Changing a minibinder against a Tybeckvirinae fibronectin type-III domain protein

The target was a fibronectin type-III domain-containing protein from Tybeckvirinae.

Target sequence: MSLTKNFDVYDNTDKKIVTNQPSPVTINGLTPATKYSGYKIAYTGESAKTTIGDFTTTNQVPGKPSLAVSAGDGKLDVTFSDGQNVGTAVTKRTVYWKTADGNNGTADFGTSLTGSVDGLTNGTEYTLQGVCTNAAGDSEKSDEAKGTPVAPSQKPAQ

Starting minibinder: MSHEILVFVARDEKTGKFSLSVVLKIKDDNGKVLKAKWNRLKEVNPKDVDLPIYFDSQVINLLQ

Structure prediction before any mutation:
């Protein structure tokens, strides 16, 4: 019998994964959308283990990202900062863009944090929002970020 | 993703039996509870485990 009401947690192979924690005991680093079985709890210092029953982690859409935009010649270079993702890995990042006169489009960055929106008009202001996608679906759109492509400095005309 | 295990004794109000129990909570990185589940593990004598005791009807409050 232990005087301390602390616990150890063991996985299904009897590897100790949490040591000497009071209730509530936290297990970190679990894989989303995954069934776990054979986990056990014991009072710290005691060898007797009690199986805690099966549990299944959920999947969740990714958290809202944010964008950093920098101007290029006929393009905008975009970097995602991902929001919190407690679900499965991001499989796609999409930039949505629009102009004040109602033109719009998208750019698919695949699994990259960075990429460019090409084919844009220098001098036009674009409003961009990013979305991260995983197996559970799409994140909320980022806050709006703005960019105006700009032609490079030119040498004097001949 | 984190998983929180709350360890306690549940008392069945109808039978008076005590069970070693856990509430398993899945939380996001901000601590928001995404899912919670109550698992009864085994019948116990409460004097042998020295844990908080909740009636079954009170365990629902632990799922929040």

All structures and shifts in binding described here were predicted by computation, and none was measured.

Round one tried D50E, at a binder loop aspartate that only grazed the target's Lys5. Predicted affinity decreased, and the variant could not be placed on the target with confidence. Glutamate keeps the charge and adds one methylene, so length may have mattered, but such a faint original contact explains little.

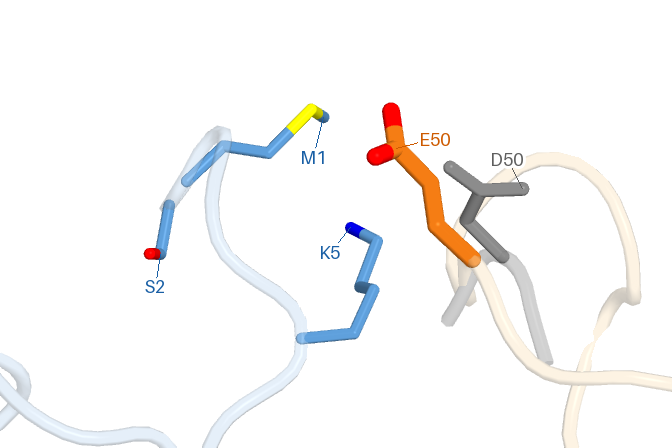
D50E laid onto the earlier pose near target Met1, Ser2 and Lys5, with the old side chain gray, the new one orange and target residues blue. Throughout, dashed lines are the polar contacts of just the one model drawn; the discussion ignores those that don't recur across predictions.

Next door in the same loop, round two made V49E. The valine had hydrogen-bonded to target Tyr43 through its backbone. The result was a predicted gain, and this became the working design. Glu49 both hydrogen-bonded to Tyr43 and lay against it, probably because glutamate offers a carboxylate for the tyrosine hydroxyl on a stem long enough to rest along the ring.

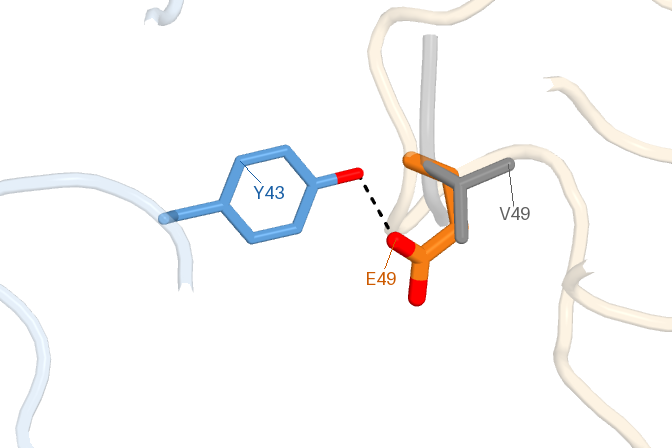
V49E beside target Tyr43.

Round three tested I53L in the binder's fourth strand, where the isoleucine had no persistent contact with the target. The variant was inferior by the score and was dropped. Leucine made no lasting contact either, but other contacts shifted: binder Met1 picked up target Thr57, while binder His3, Ile5 and Leu20 lost target Thr57, Val9 and Thr50, respectively. Any effect was presumably indirect, through the binder's own packing.

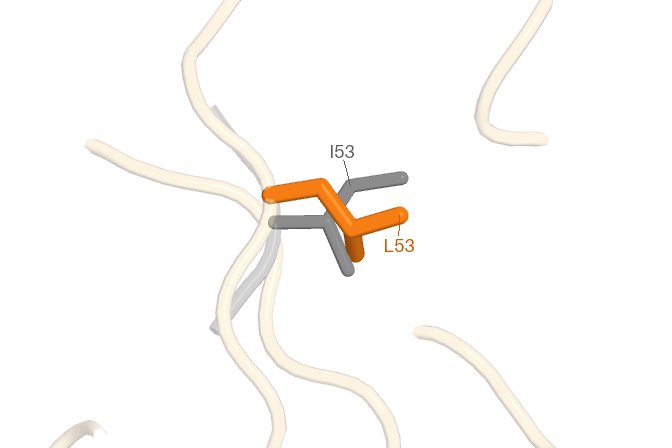
I53L, with no target residue near enough to be drawn.

In round four, L6R+L20F replaced two binder leucines: Leu6 in the first strand, which rested on target Pro24, and Leu20 in the second, which rested on target Thr50. Predicted affinity fell sharply, and no reliable pose emerged. A charge beside the proline or a bulky ring beside the threonine could have been responsible, and the pair did not separate them.

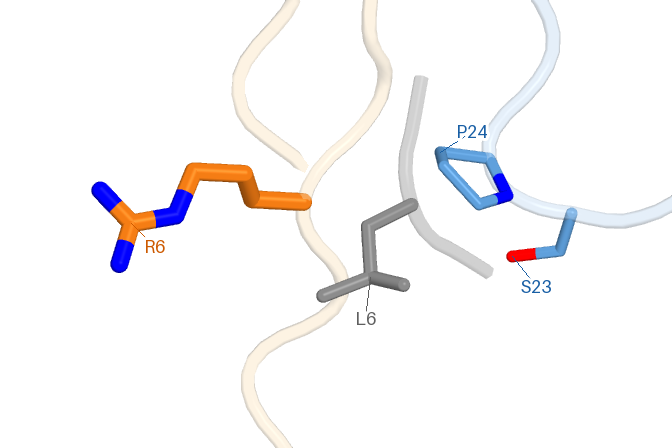
L6R laid onto the earlier pose, near target Ser23 and Pro24.

Round five combined L41A+D50E. Binder Leu41, in the third strand, sat against target Thr50 and Ile52, while Asp50 brushed target Leu3 and Tyr43. A large predicted loss followed, again without a trustworthy pose. Alanine would leave the Ile52 surface less covered, but D50E had already been unfavorable alone, so the loss could not be assigned wholly to position 41.

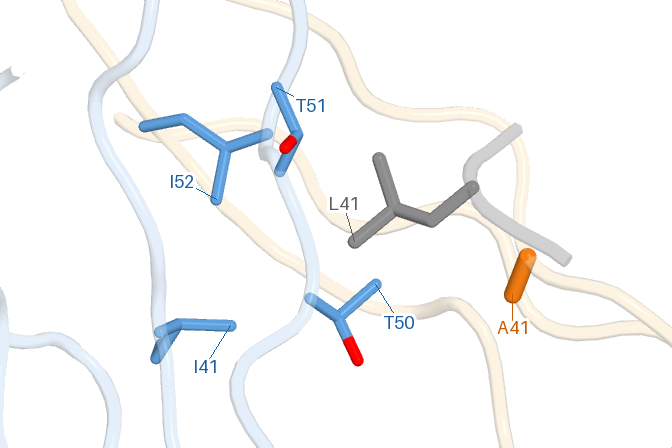
L41A laid onto the earlier pose, with target Ile41, Thr50, Thr51 and Ile52.

Round six made L20Y by itself, replacing the leucine that met target Thr50. This change was expected to reduce affinity greatly, and the binder's placement became uncertain. Together with round four, it suggested that position 20 had little room for an aromatic ring, either against the target or within the binder.

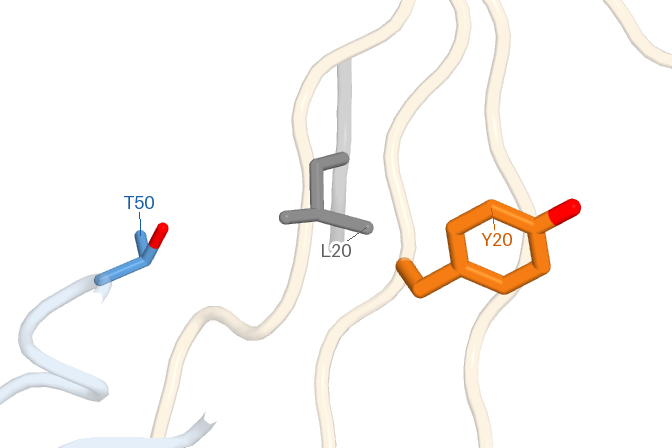
L20Y laid onto the earlier pose, next to target Thr50.

Round seven turned to the first strand with H3W. Binder His3 paired its backbone with target Ile27 and touched target Leu30 and Thr57. Predicted affinity increased, and Trp3 joined Glu49 in the working design. The tryptophan kept the backbone pairing and spread across target Ile27, Leu30, Tyr39, Ile52 and Phe55, a largely hydrophobic patch that likely suited it better than it did the more polar histidine. Binder Met1 also gained backbone hydrogen bonds to target Gly29 and Leu30 and a contact with Pro32, although binder Ile5 lost its contacts with target Val9 and Ile27.

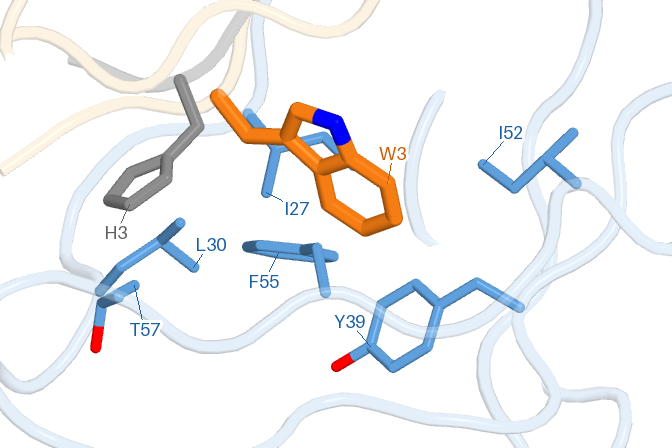
H3W among target Ile27, Leu30, Tyr39, Ile52, Phe55 and Thr57.

Round eight stayed on that strand with M1R+I5L. Besides its new backbone bonds, binder Met1 lay against target Leu30, Pro32 and Thr57, while binder Ile5 paired with the backbone of target Val25. The combination was far inferior by the score. Arg1 kept the bond to Gly29 and reached the backbone of target Val86, but gave up the Leu30 bond and the methionine's packing. Leu5 kept its pairing and touched target Ile52. Elsewhere, binder Ile26 lost target Phe55, and binder Lys35 lost its hydrogen bond to the target's Thr56 backbone. Putting a charge in place of the nonpolar methionine was a plausible cause, though leucine's weaker preference for strands could have contributed.

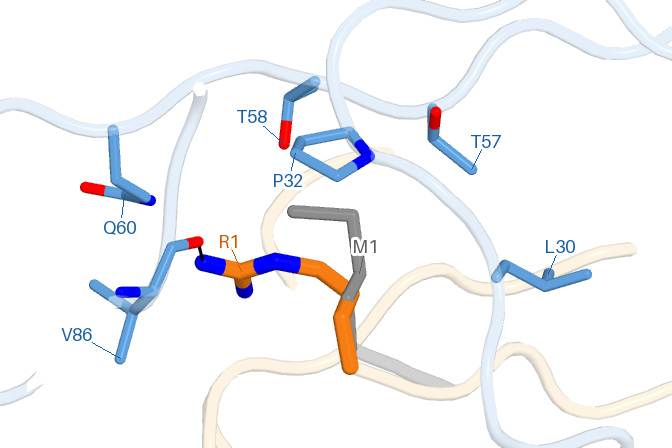
M1R near target Leu30, Pro32, Thr57, Thr58, Gln60 and Val86.

For round nine, L51G removed a binder loop side chain that leaned on target Phe7. The outcome was a predicted loss. Gly51 only skimmed target Leu3, binder Glu49 lost its hold on Tyr43, and binder Val7 no longer packed against target Ser23. The leucine may therefore have served as a hydrophobic anchor that positioned the rest of the loop.

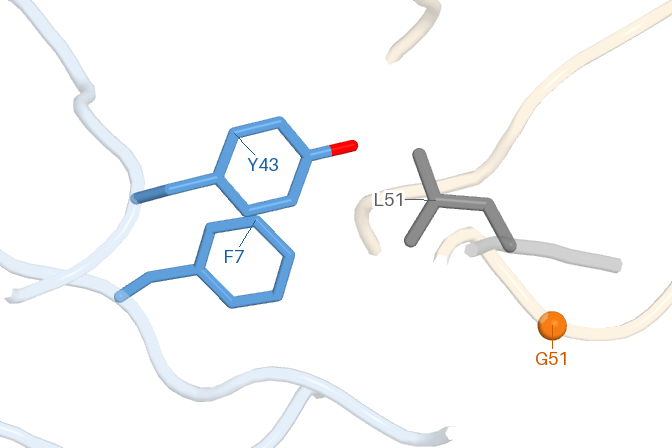
L51G with target Phe7 and Tyr43.

Round ten paired L41H+E49D, changing the binder leucine on target Thr50 and Ile52 and the glutamate on target Tyr43. Predicted affinity decreased steeply. His41 still touched both partners, and Asp49 still hydrogen-bonded to Tyr43 but no longer lay against it. A more polar group beside Ile52 and a shorter reach toward the tyrosine might each have been costly, and neither was tested alone.

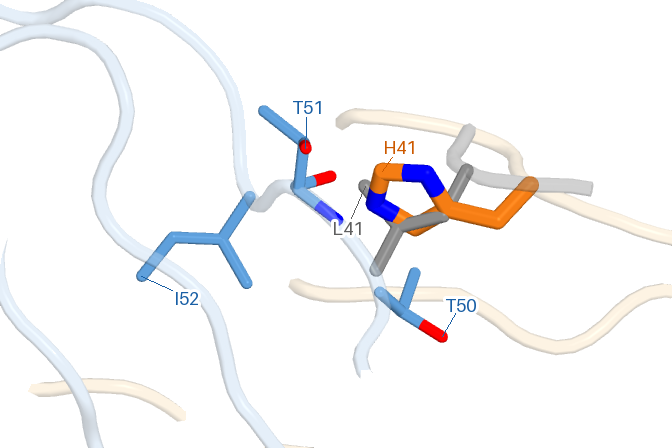
L41H against target Thr50, Thr51 and Ile52.

Round eleven tried L51K, again at the leucine on target Phe7. The change was expected to reduce affinity. Lys51 had only a marginal contact with target Lys5, a like charge. As with glycine, Glu49 let go of Tyr43 and Val7 lost its packing on Ser23, though here Val7 picked up target Ile41. Since a tiny residue and a long charged one gave the same pattern, the missing contact with Phe7 was the likeliest common cause.

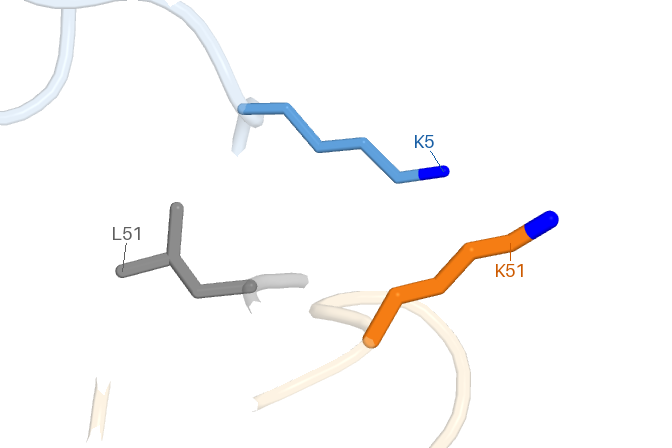
L51K near target Lys5, with the old binder laid onto the new pose.

In round twelve, L6F replaced the binder leucine lying on target Pro24. Predicted affinity was essentially unchanged, and the working design kept its leucine. Phe6 covered the same proline, and binder Asp50 lost a contact with target Leu3. Either hydrophobic side chain apparently sufficed, with no benefit from the larger one.

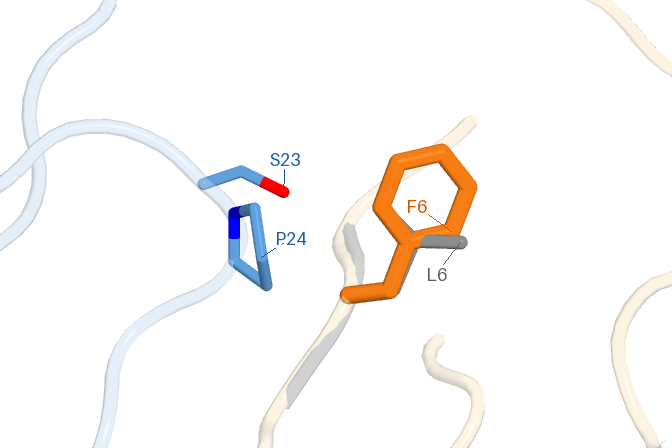
L6F beside target Ser23 and Pro24.

Round thirteen brought W3L+N39R. Binder Trp3 covered the hydrophobic patch around target Ile27 and Phe55, and Asn39, in the third strand, hydrogen-bonded to the backbone of target Ile52. The pair was superior by the score, and both changes were carried forward. Leu3 kept the backbone pairing and the contacts with Ile27 and Phe55, while giving up Leu30, Tyr39 and Ile52. Arg39 bonded to the target backbone at Ile52, Gly53 and Asp54 and lay against Gly53. Binder Met1 gained target Thr58, whereas binder Ile26, Lys37 and Asp50 lost target Phe55, Asp54 and Leu3, respectively. Leucine may have fitted the strand pairing more easily, and arginine is well suited to backbone carbonyls, but this round could not credit either one.

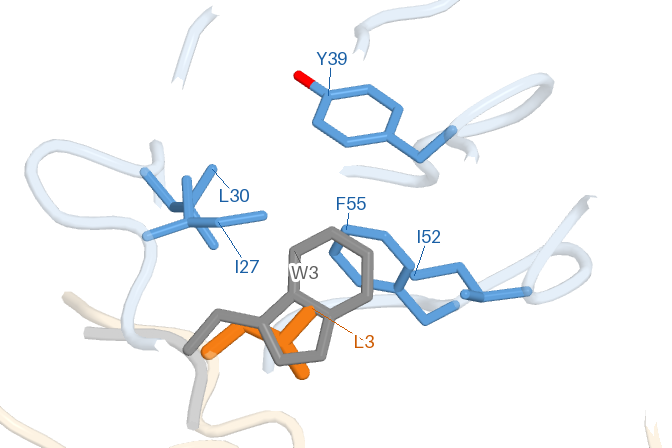
W3L with target Ile27, Leu30, Tyr39, Ile52 and Phe55.

Round fourteen reversed a charge with R39E, at the arginine bonded along the target's Ile52 to Asp54 backbone. Predicted affinity held about level, and Arg39 stayed. Glu39 bonded only to the Gly53 backbone, while binder Lys37 regained its bond to the Asp54 backbone, perhaps compensating. Neither the positive charge nor arginine's wider bonding seemed essential, which argued against crediting them for the previous gain.

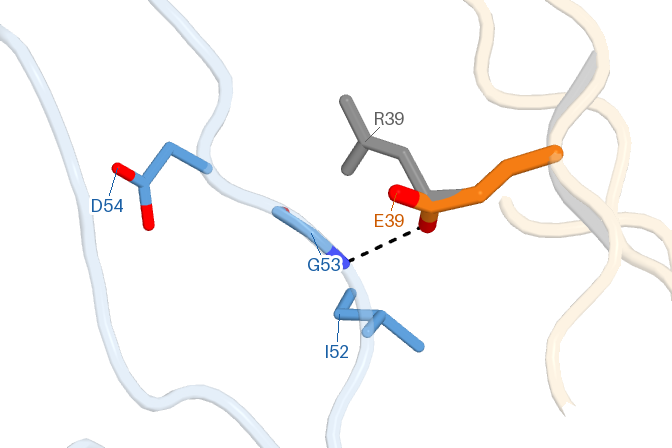
R39E alongside target Ile52, Gly53 and Asp54.

Round fifteen tested V22I+I53Y, in the binder's second and fourth strands, where neither original residue consistently touched the target. There was no appreciable predicted gain or loss, and neither change was kept. Ile22 reached target Ile52 as binder Leu41 lost it, which looked like an even trade. Tyr53 made no lasting target contact, and the contacts did not explain why it was tolerated here when leucine had not been.

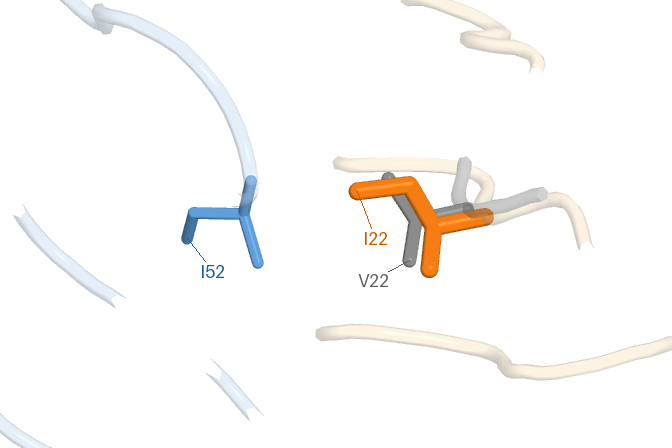
V22I next to target Ile52.

In round sixteen, L3D replaced the binder leucine that paired with target Ile27 and sat on Ile27 and Phe55. The predicted loss was large. Asp3 retained the backbone pairing but touched Leu30 in place of those side chains, and binder Lys35 lost its bond to the Thr56 backbone. New contacts from binder Ser2, Ile26 and Asp29 to target Asn28, Phe55 and Gln60 did not make up for it. The likely penalty was putting a carboxylate into a hydrophobic patch, where it would shed water without finding a partner.

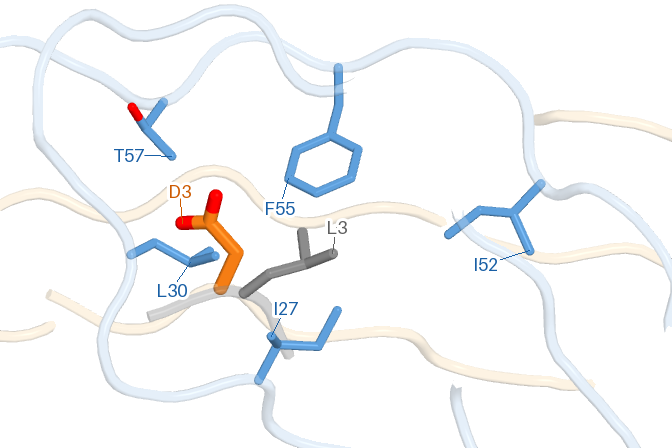
L3D among target Ile27, Leu30, Ile52, Phe55 and Thr57.

The best design overall was the one from round thirteen, carrying H3L+N39R+V49E relative to the start. It was far superior to the starting design by the score, and its interface was modelled with confidence.

Final minibinder: MSLEILVFVARDEKTGKFSLSVVLKIKDDNGKVLKAKWRRLKEVNPKDEDLPIYFDSQVINLLQ

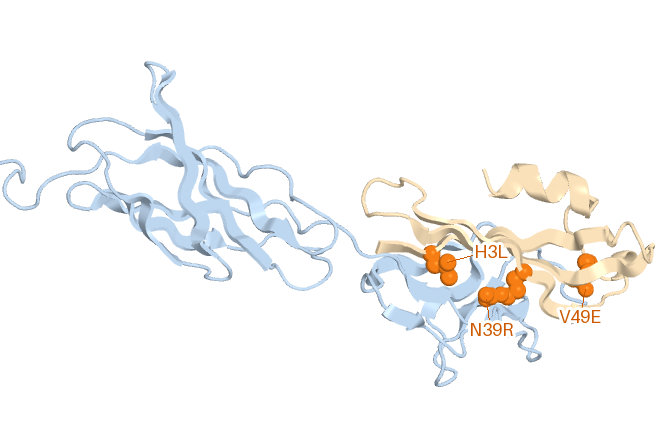
The final complex, with the target pale blue, the binder pale orange and the side chains that differ from the start as orange spheres.

Taken together, the predictions favored a binder whose first strand paired with the target backbone, through binder positions 1, 3 and 5 to target Gly29 and Leu30, Ile27, and Val25. Position 3 wanted a hydrophobic side chain on target Ile27 and Phe55, with leucine or tryptophan serving and aspartate strongly disfavored. Position 6 accepted leucine or phenylalanine over target Pro24. In the loop, the predictions favored Glu49 against target Tyr43, Asp50 over the longer glutamate, and Leu51 on target Phe7 over glycine or lysine.

Along the target's Thr50 to Asp54 stretch, binder position 39 accepted a long polar side chain of either charge, while aromatic rings at position 20 were best avoided. Met1, Ile5 and Leu41 also looked worth keeping, although their replacements were only tested alongside other changes. Binder position 53 offered nothing to gain in these variants, and its leucine substitution showed that even a conservative swap away from the target could lower predicted affinity.